# Nanobody variants against a bacterial thioesterase

Target, a bacterial thioesterase: MAEYHLVQRVLFQHCDPAGIVFYPRYFEMINATVEQWFADELQYSFAKMHLTEKVGVPTAAIETNFKAPSFLEDRLDFKLQVESIGAKSVNLQLQVSCAAQLRLEAKITLVFVSLQQAVPKSILWPLDLREKFARYQSD

Starting nanobody, numbered sequentially along its chain: EVQLVESGGGLVQPGGSLTLSCAASGFTIDNFNLAWYRQAPGKKRELVAYIFPRGKPWYMKSVKGRFTISRDNAKNSVYLQMNSLRAEDTAVYYCAAHNSELPLVYWGQGTLVTVSS

Predicted complex (target, then binder):
């Protein structure tokens, strides 16, 4: 079973004045991790989805648990796995760590939608994409 | 007016104990992340202990097992119990409240802890 890892450095823009990561910045970094995973490992970039095919993967839900503060200059390891695969949705598990210390856990639900109409409509995953998701599914 | 006021600092011998208190006024601490920082002469300010509103505490490596951070939302206060004090713990200790909705930090004025024989 594969895991996806993205290392992101904590920059000044991510921090409060005391150099501690301000929590909404994790959500931006988490979303960047999901986007990069789609582009690099699933060969299905957000640009291809939105600009060419008029589909998307909006986040329907996210649950987070903060375990420890992160600091300016930290190199955070964003580890992503697939928890479960629905017909029109996927549940992701994500852990953020630094030097093997857990900083945050998240669970993310993405829904596959058509954007061809003004109101997005959920649609089925293509079979080839489901197969790619399964490579990252944890036990 | 928003204020954080530390108390409980002083002179103590190595191996001794102190309890620092920090009383907040002008805001309620319920949804803030609370912290103790310290700054020794000629050194950078460093985070000593941190506690989420409902989370477990975090400690820097050198104080873990010796120091305990706690919060009492009903008294609008945060505490630092310092045990087994060492000379290297000598510093001005600052209480801080990290806002959970905006990237803002409120600071106390500091209380001096001196550990010497």
């Amino acid at each position: 079973m594969a895991e996806y890892h993205l290392v992101q450095r904590v920059l000044f823009q991510h921090c409060d004045p005391a150099g501690i990561v301000f929590y909404p910045r994790y959500f931006e970094m988490i979303n960047a991790t999901v986007e990069q995973w789609f582009a690099d490992e699933l060969q299905y970039s957000f640009a291809k989805m939105h600009l060419t095919e008029k589909v998307g993967v909006p986040t329907a839900a996210i649950e987070t648990n903060f375990k420890a503060p992160s600091f300016l200059e930290d190199r955070l390891d964003f580890k992503l796995q697939v928890e479960s695969i629905g017909a029109k949705s996927v549940n992701l598990q994500l852990q953020v760590s630094c030097a093997a210390q857990l900083r945050l856990e998240a669970k993310i639900t993405l829904v596959f939608v058509s954007l061809q109409q003004a109101v997005p409509k959920s649609i089925l995953w293509p079979l080839d994409l489901r197969e790619k998701f399964a490579r990252y599914q944890s036990d | 007016e928003v204020q954080l006021v530390e108390s409980g600092g002083g002179l103590v011998q190595p191996g001794g104990s102190l309890t620092l208190s920090c009383a907040a006024s002008g805001f309620t601490i319920d949804n803030f992340n609370l912290a103790w920082y310290r700054q020794a002469p000629g050194k950078k300010r460093e985070l000593v202990a941190y506690i989420f509103p409902r989370g477990k505490p975090w400690y820097m490596k050198s104080v873990k097992g010796r120091f305990t951070i706690s919060r009492d939302n009903a008294k609008n206060s945060v505490y630092l119990q310092m045990n087994s004090l060492r000379a290297e713990d000598t510093a001005v200790y600052y209480c801080a409240a990290h806002n959970s909705e905006l990237p803002l930090v409120y600071w106390g004025q500091g209380t001096l802890v001196t550990v010497s024989s």

All structures and binding effects here are computational predictions, not experimental measurements.

## 1. Mutant F52M

What happens when methionine replaces F52 in the nanobody's CDR2?

Result: Predicted binding is greatly reduced, and the starting design remains the parent sequence. F52 rests against target F66, K67, A68 and P69, whereas the mutant has no reliable binding pose. A flexible chain probably covers this stretch less well than a flat ring.

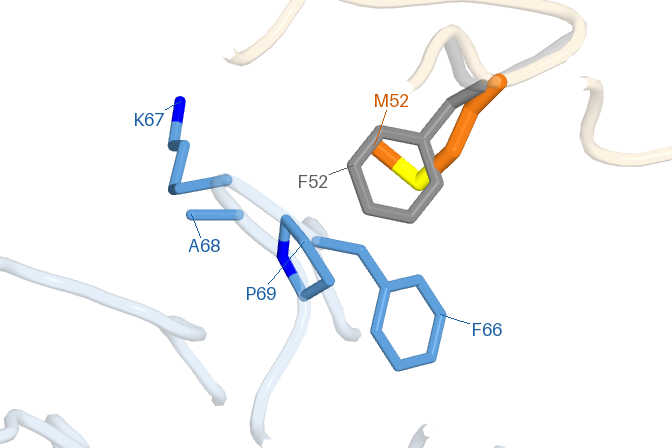
F52M overlaid on the parent's pose, with the old side chain gray, the new one orange and target F66, K67, A68 and P69 blue. Only one of the repeated predictions is pictured each time, with dashes for its possible hydrogen bonds; only those that persist from model to model count as bonds in the text.

## 2. Mutant P103L

How does leucine compare with proline at CDR3 position 103?

Result: P103L is expected to hurt badly and is dropped. The proline sits against target D16 and F22, but with leucine the nanobody cannot be placed confidently. Proline restricts the backbone, so it may also hold CDR3 in shape.

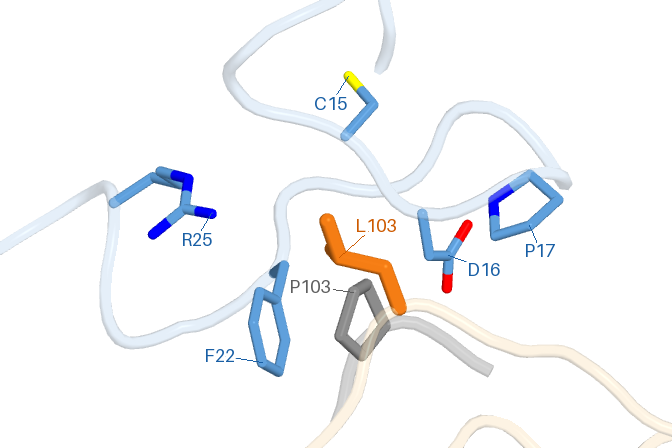
P103L beside target C15, D16, P17, F22 and R25.

## 3. Mutant S100F

What does exchanging serine for an aromatic ring do at CDR3 position 100?

Result: Predicted binding is essentially unchanged, so S100F is not kept. Serine only grazes target F22 and Y23. Phenylalanine settles against Y23, but that closer contact brings no clear gain.

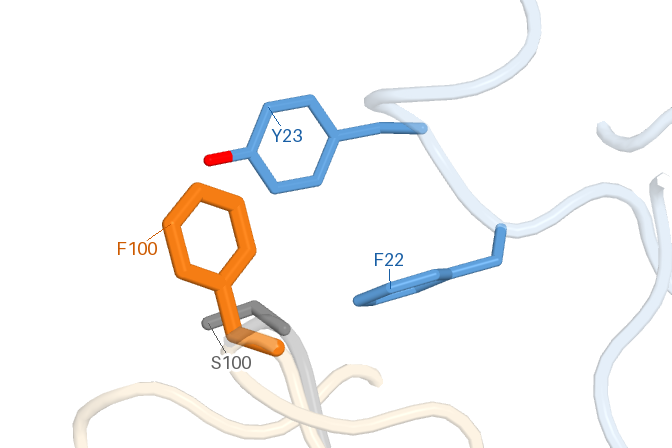
S100F beside target F22 and Y23.

## 4. Mutant S100L

How does leucine fare in place of the same serine?

Result: Predicted binding is improved, and S100L joins the parent sequence. Leucine brushes target F22 and Y23 as serine does, so the contacts do not explain the gain. A medium-sized nonpolar chain may suit this aromatic edge better than a small polar group or a rigid ring.

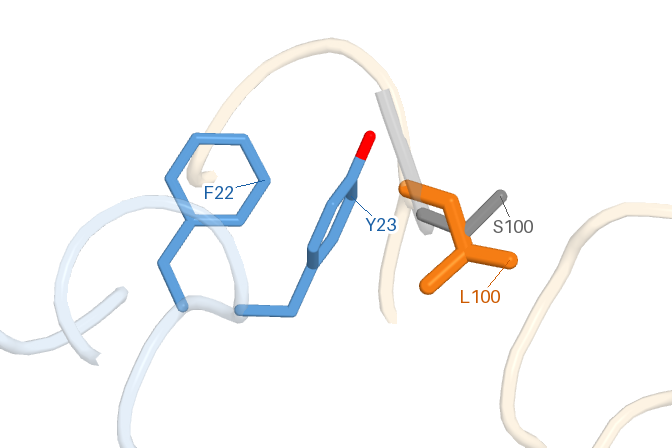
S100L beside target F22 and Y23.

## 5. Mutant Y50D

What follows when Y50 in CDR2 becomes aspartate?

Result: The mutant is predicted to bind far more weakly and is set aside. Tyrosine lies against target I20 and P69, while aspartate yields no dependable pose. A short, charged side chain is probably a poor partner for these nonpolar residues.

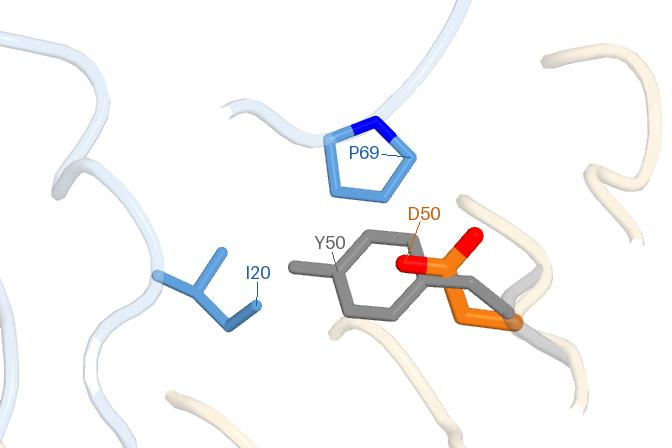
Y50D overlaid on the parent's pose, with target I20 and P69.

## 6. Mutant F52M with L100 present

What does F52M do now that the parent sequence carries L100?

Result: Predicted binding is reduced, so F52 stays. Here the ring contacts target F66, K67 and A68, whereas methionine reaches only F66. The narrower coverage plausibly accounts for the loss.

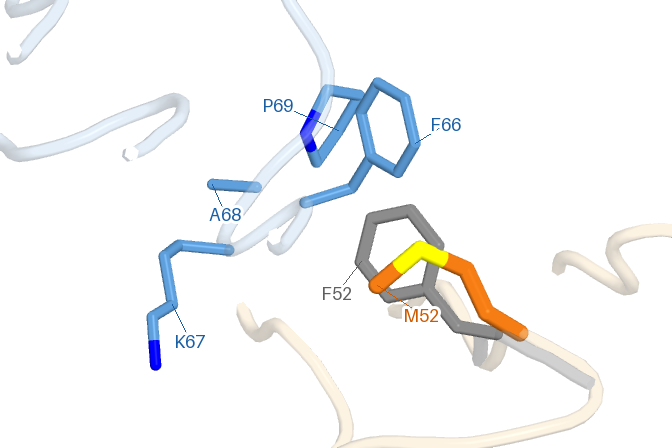
F52M beside target F66, K67, A68 and P69.

## 7. Mutant W58V

How does valine compare with tryptophan at CDR2 position 58?

Result: W58V sharply reduces predicted binding and is discarded. Tryptophan spans target A68, P69 and F71, and without it the binding pose is uncertain. Valine is also hydrophobic but is probably too small to cover this loop.

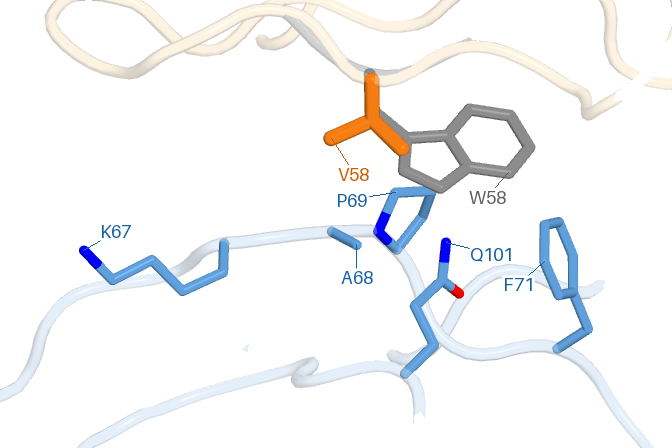
W58V overlaid on the parent's pose, with target K67, A68, P69, F71 and Q101.

## 8. Mutant L102E

What is the effect of a negative charge in place of L102 in CDR3?

Result: L102E is expected to help and is carried forward with S100L. Both side chains only skim target F22, so the contacts offer no explanation. The position may be exposed to water, which would suit glutamate.

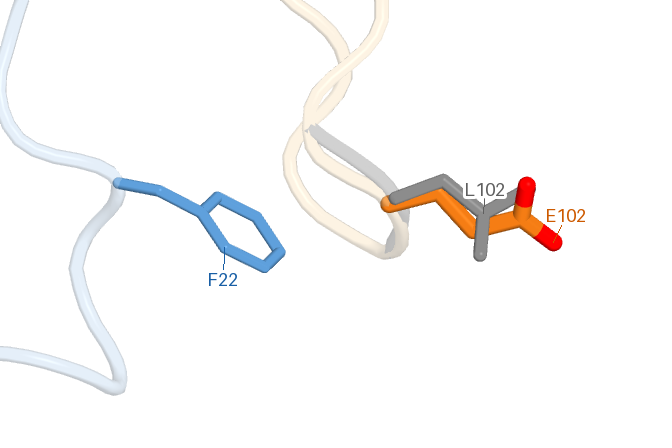
L102E beside target F22.

## 9. Mutant E102V

What if that glutamate becomes valine?

Result: Weaker binding is predicted, and the parent sequence keeps E102. Contact with target F22 remains faint, and although nanobody V105 gains contact with target A68, the balance is unfavorable. Valine and leucine both trail glutamate, suggesting a preference for polarity or negative charge.

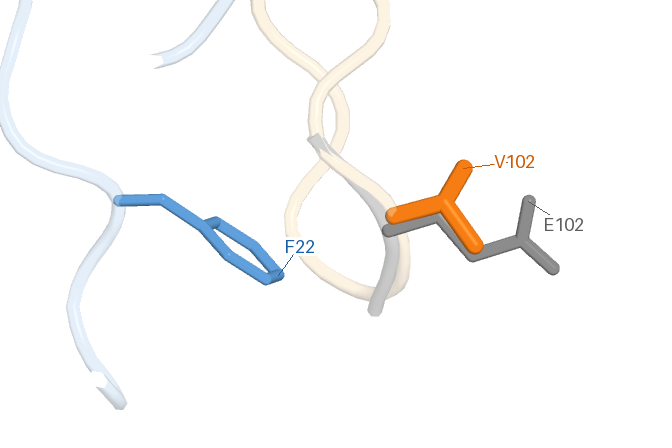
E102V beside target F22.

## 10. Mutant Y50D + L100N

How do aspartate at CDR2 position 50 and asparagine at CDR3 position 100 fare together?

Result: Predicted binding falls steeply, and neither change is kept. In the parent, Y50 meets target I20 and P69, and L100 lightly touches target F22 and Y23. The mutant has no trustworthy pose. Y50D alone does similar damage in mutant 5, so the effect of L100N is unknown.

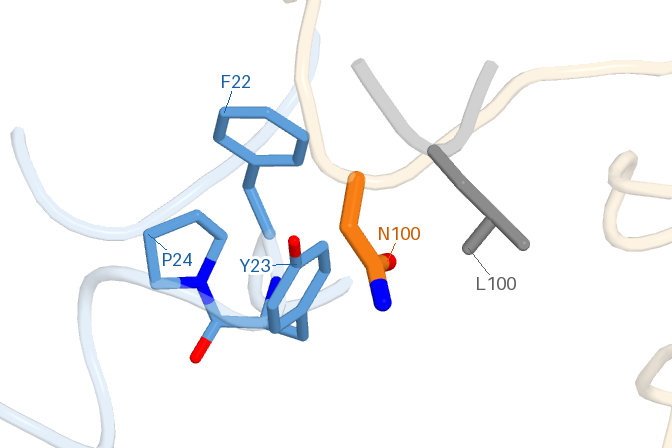
L100N overlaid on the parent's pose, with target F22, Y23 and P24.

## 11. Mutant P103G

What does glycine do in place of P103 in CDR3?

Result: P103G is predicted to bind much more weakly, so proline stays. Glycine removes the ring that meets target D16 and F22, and no convincing pose emerges. Since the larger leucine also fares badly, proline's shape and rigidity probably matter more than its size.

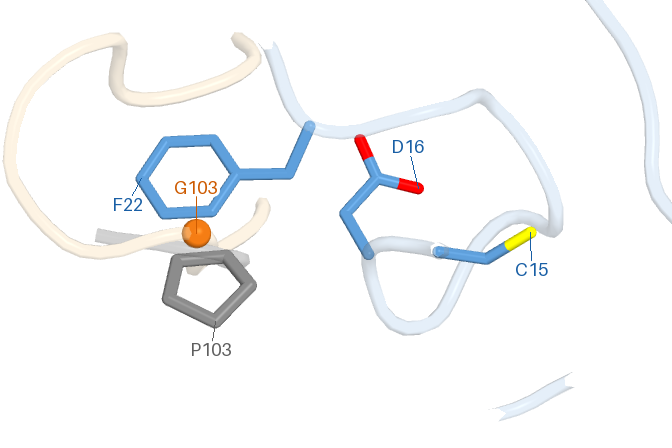
P103G beside target C15, D16 and F22.

## 12. Mutant L100A + P103Y

What happens when CDR3 takes alanine at 100 and tyrosine at 103?

Result: The pair is expected to hurt severely and is dropped. It replaces both the leucine near target F22 and Y23 and the proline against target D16 and F22, leaving the pose unresolved. Losing proline is a plausible cause, but neither change is tested alone.

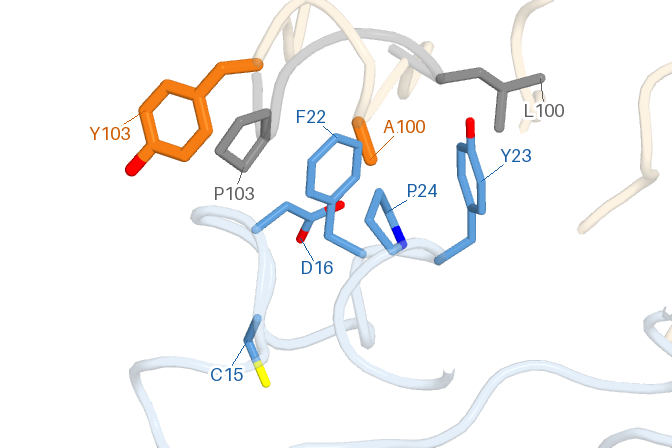
L100A + P103Y overlaid on the parent's pose, with target C15, D16, F22, Y23 and P24.

## 13. Mutant H98F

How does phenylalanine compare with histidine at CDR3 position 98?

Result: Predicted binding is greatly reduced, and H98 is retained. Histidine hydrogen-bonds to target D16 and leans on target I20, whereas the mutant cannot be positioned reliably. Phenylalanine offers a ring but no nitrogen for that bond, which suggests the polar interaction is important.

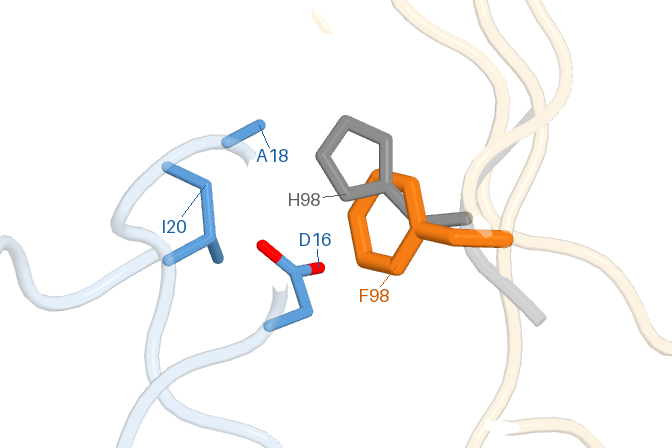
H98F overlaid on the parent's pose, with target D16, A18 and I20.

## 14. Mutant E101F

What follows when E101 in CDR3 becomes phenylalanine?

Result: The change is expected to hurt, so E101 stays. Either residue makes only glancing contact with target F22, leaving the loss unexplained. As at nanobody position 102, a charged side chain may be more comfortable at the rim of the interface.

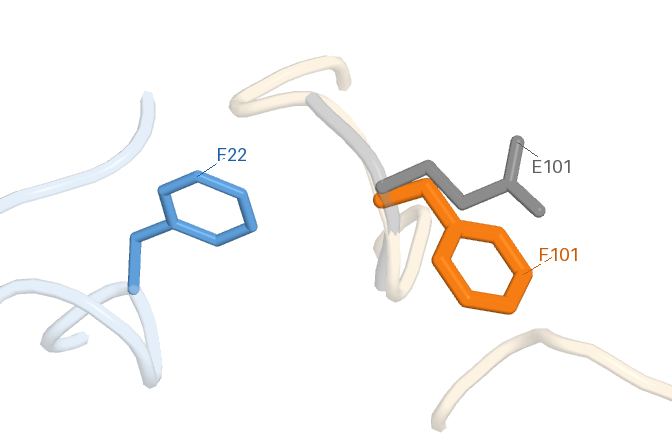
E101F beside target F22.

## 15. Mutant W58M + P103W

What is the combined effect of methionine at CDR2 position 58 and tryptophan at CDR3 position 103?

Result: Far weaker binding is predicted, and the parent sequence stands. W58 covers target A68, P69 and F71, and P103 meets target D16 and F22, but their replacements give no credible pose. Other changes at each position are damaging alone, so either or both could be responsible.

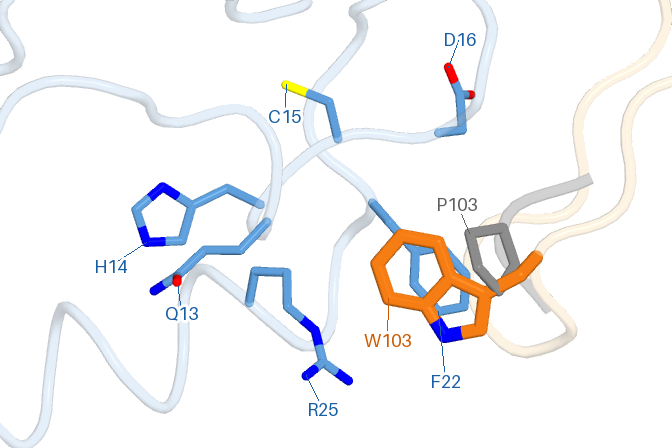
P103W overlaid on the parent's pose, with target Q13, H14, C15, D16, F22 and R25.

## 16. Mutant P53V + K56N

What happens when CDR2 takes valine at 53 and asparagine at 56?

Result: The mutant is predicted to bind more tightly, and both changes are kept. Neither proline nor valine at 53 makes lasting contact with the target, nor does K56. N56, however, hydrogen-bonds to the backbone of target F66, a strand residue. That bond may contribute, as may altered loop flexibility from P53V, but their effects cannot be separated.

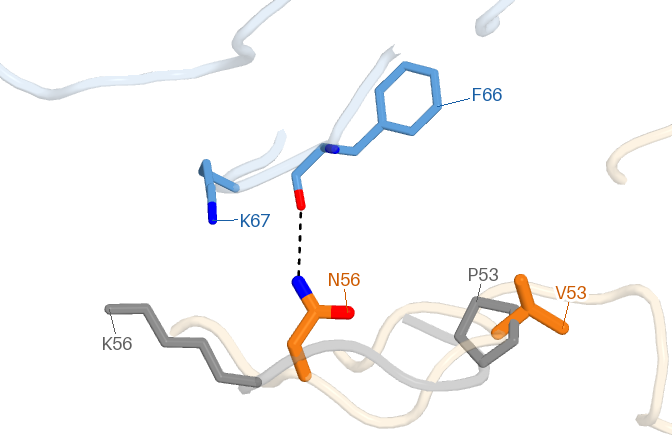
P53V + K56N beside target F66 and K67.

## The resulting design

The best design carries P53V + K56N + S100L + L102E. It is predicted to bind far more tightly than the starting nanobody, with a confidently modelled interface.

Final sequence: EVQLVESGGGLVQPGGSLTLSCAASGFTIDNFNLAWYRQAPGKKRELVAYIFVRGNPWYMKSVKGRFTISRDNAKNSVYLQMNSLRAEDTAVYYCAAHNLEEPLVYWGQGTLVTVSS

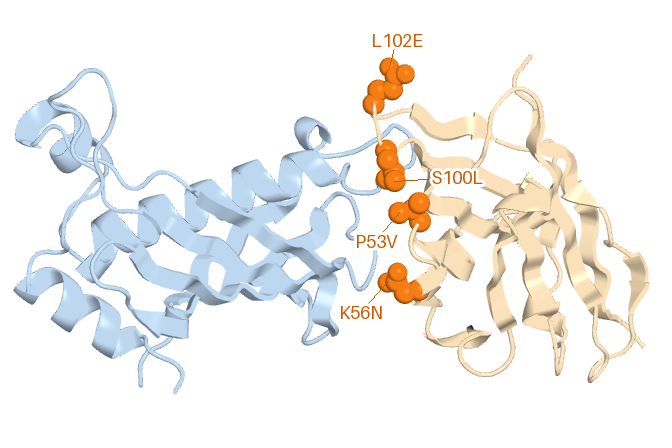
The whole final complex, with the target pale blue, the nanobody pale orange and side chains that differ from the start as orange spheres.

## What this target wants from a binder

The predictions favor aromatic side chains in CDR2: Y50 against target I20 and P69, F52 against target F66 through A68, and W58 against target A68, P69 and F71. Beside them, the final model has hydrogen bonds from nanobody R54 to target N65 and from N56 to the target F66 backbone. R54 is untested, and N56 is supported only together with V53.

In CDR3, they favor H98, which hydrogen-bonds to target D16, and a rigid P103 against target D16 and F22. Leucine is preferred at 100, resting on target Y23 in the final model, and glutamate at 101 and 102. Nanobody L47 adds contact with target P69 and F71, V105 with target D16 and A18, and W107 with target A18, though none is varied.

The predictions argue against trading the CDR2 rings for smaller or charged side chains, removing the hydrogen bond of H98, replacing P103, or putting hydrophobic residues at nanobody positions 101 and 102.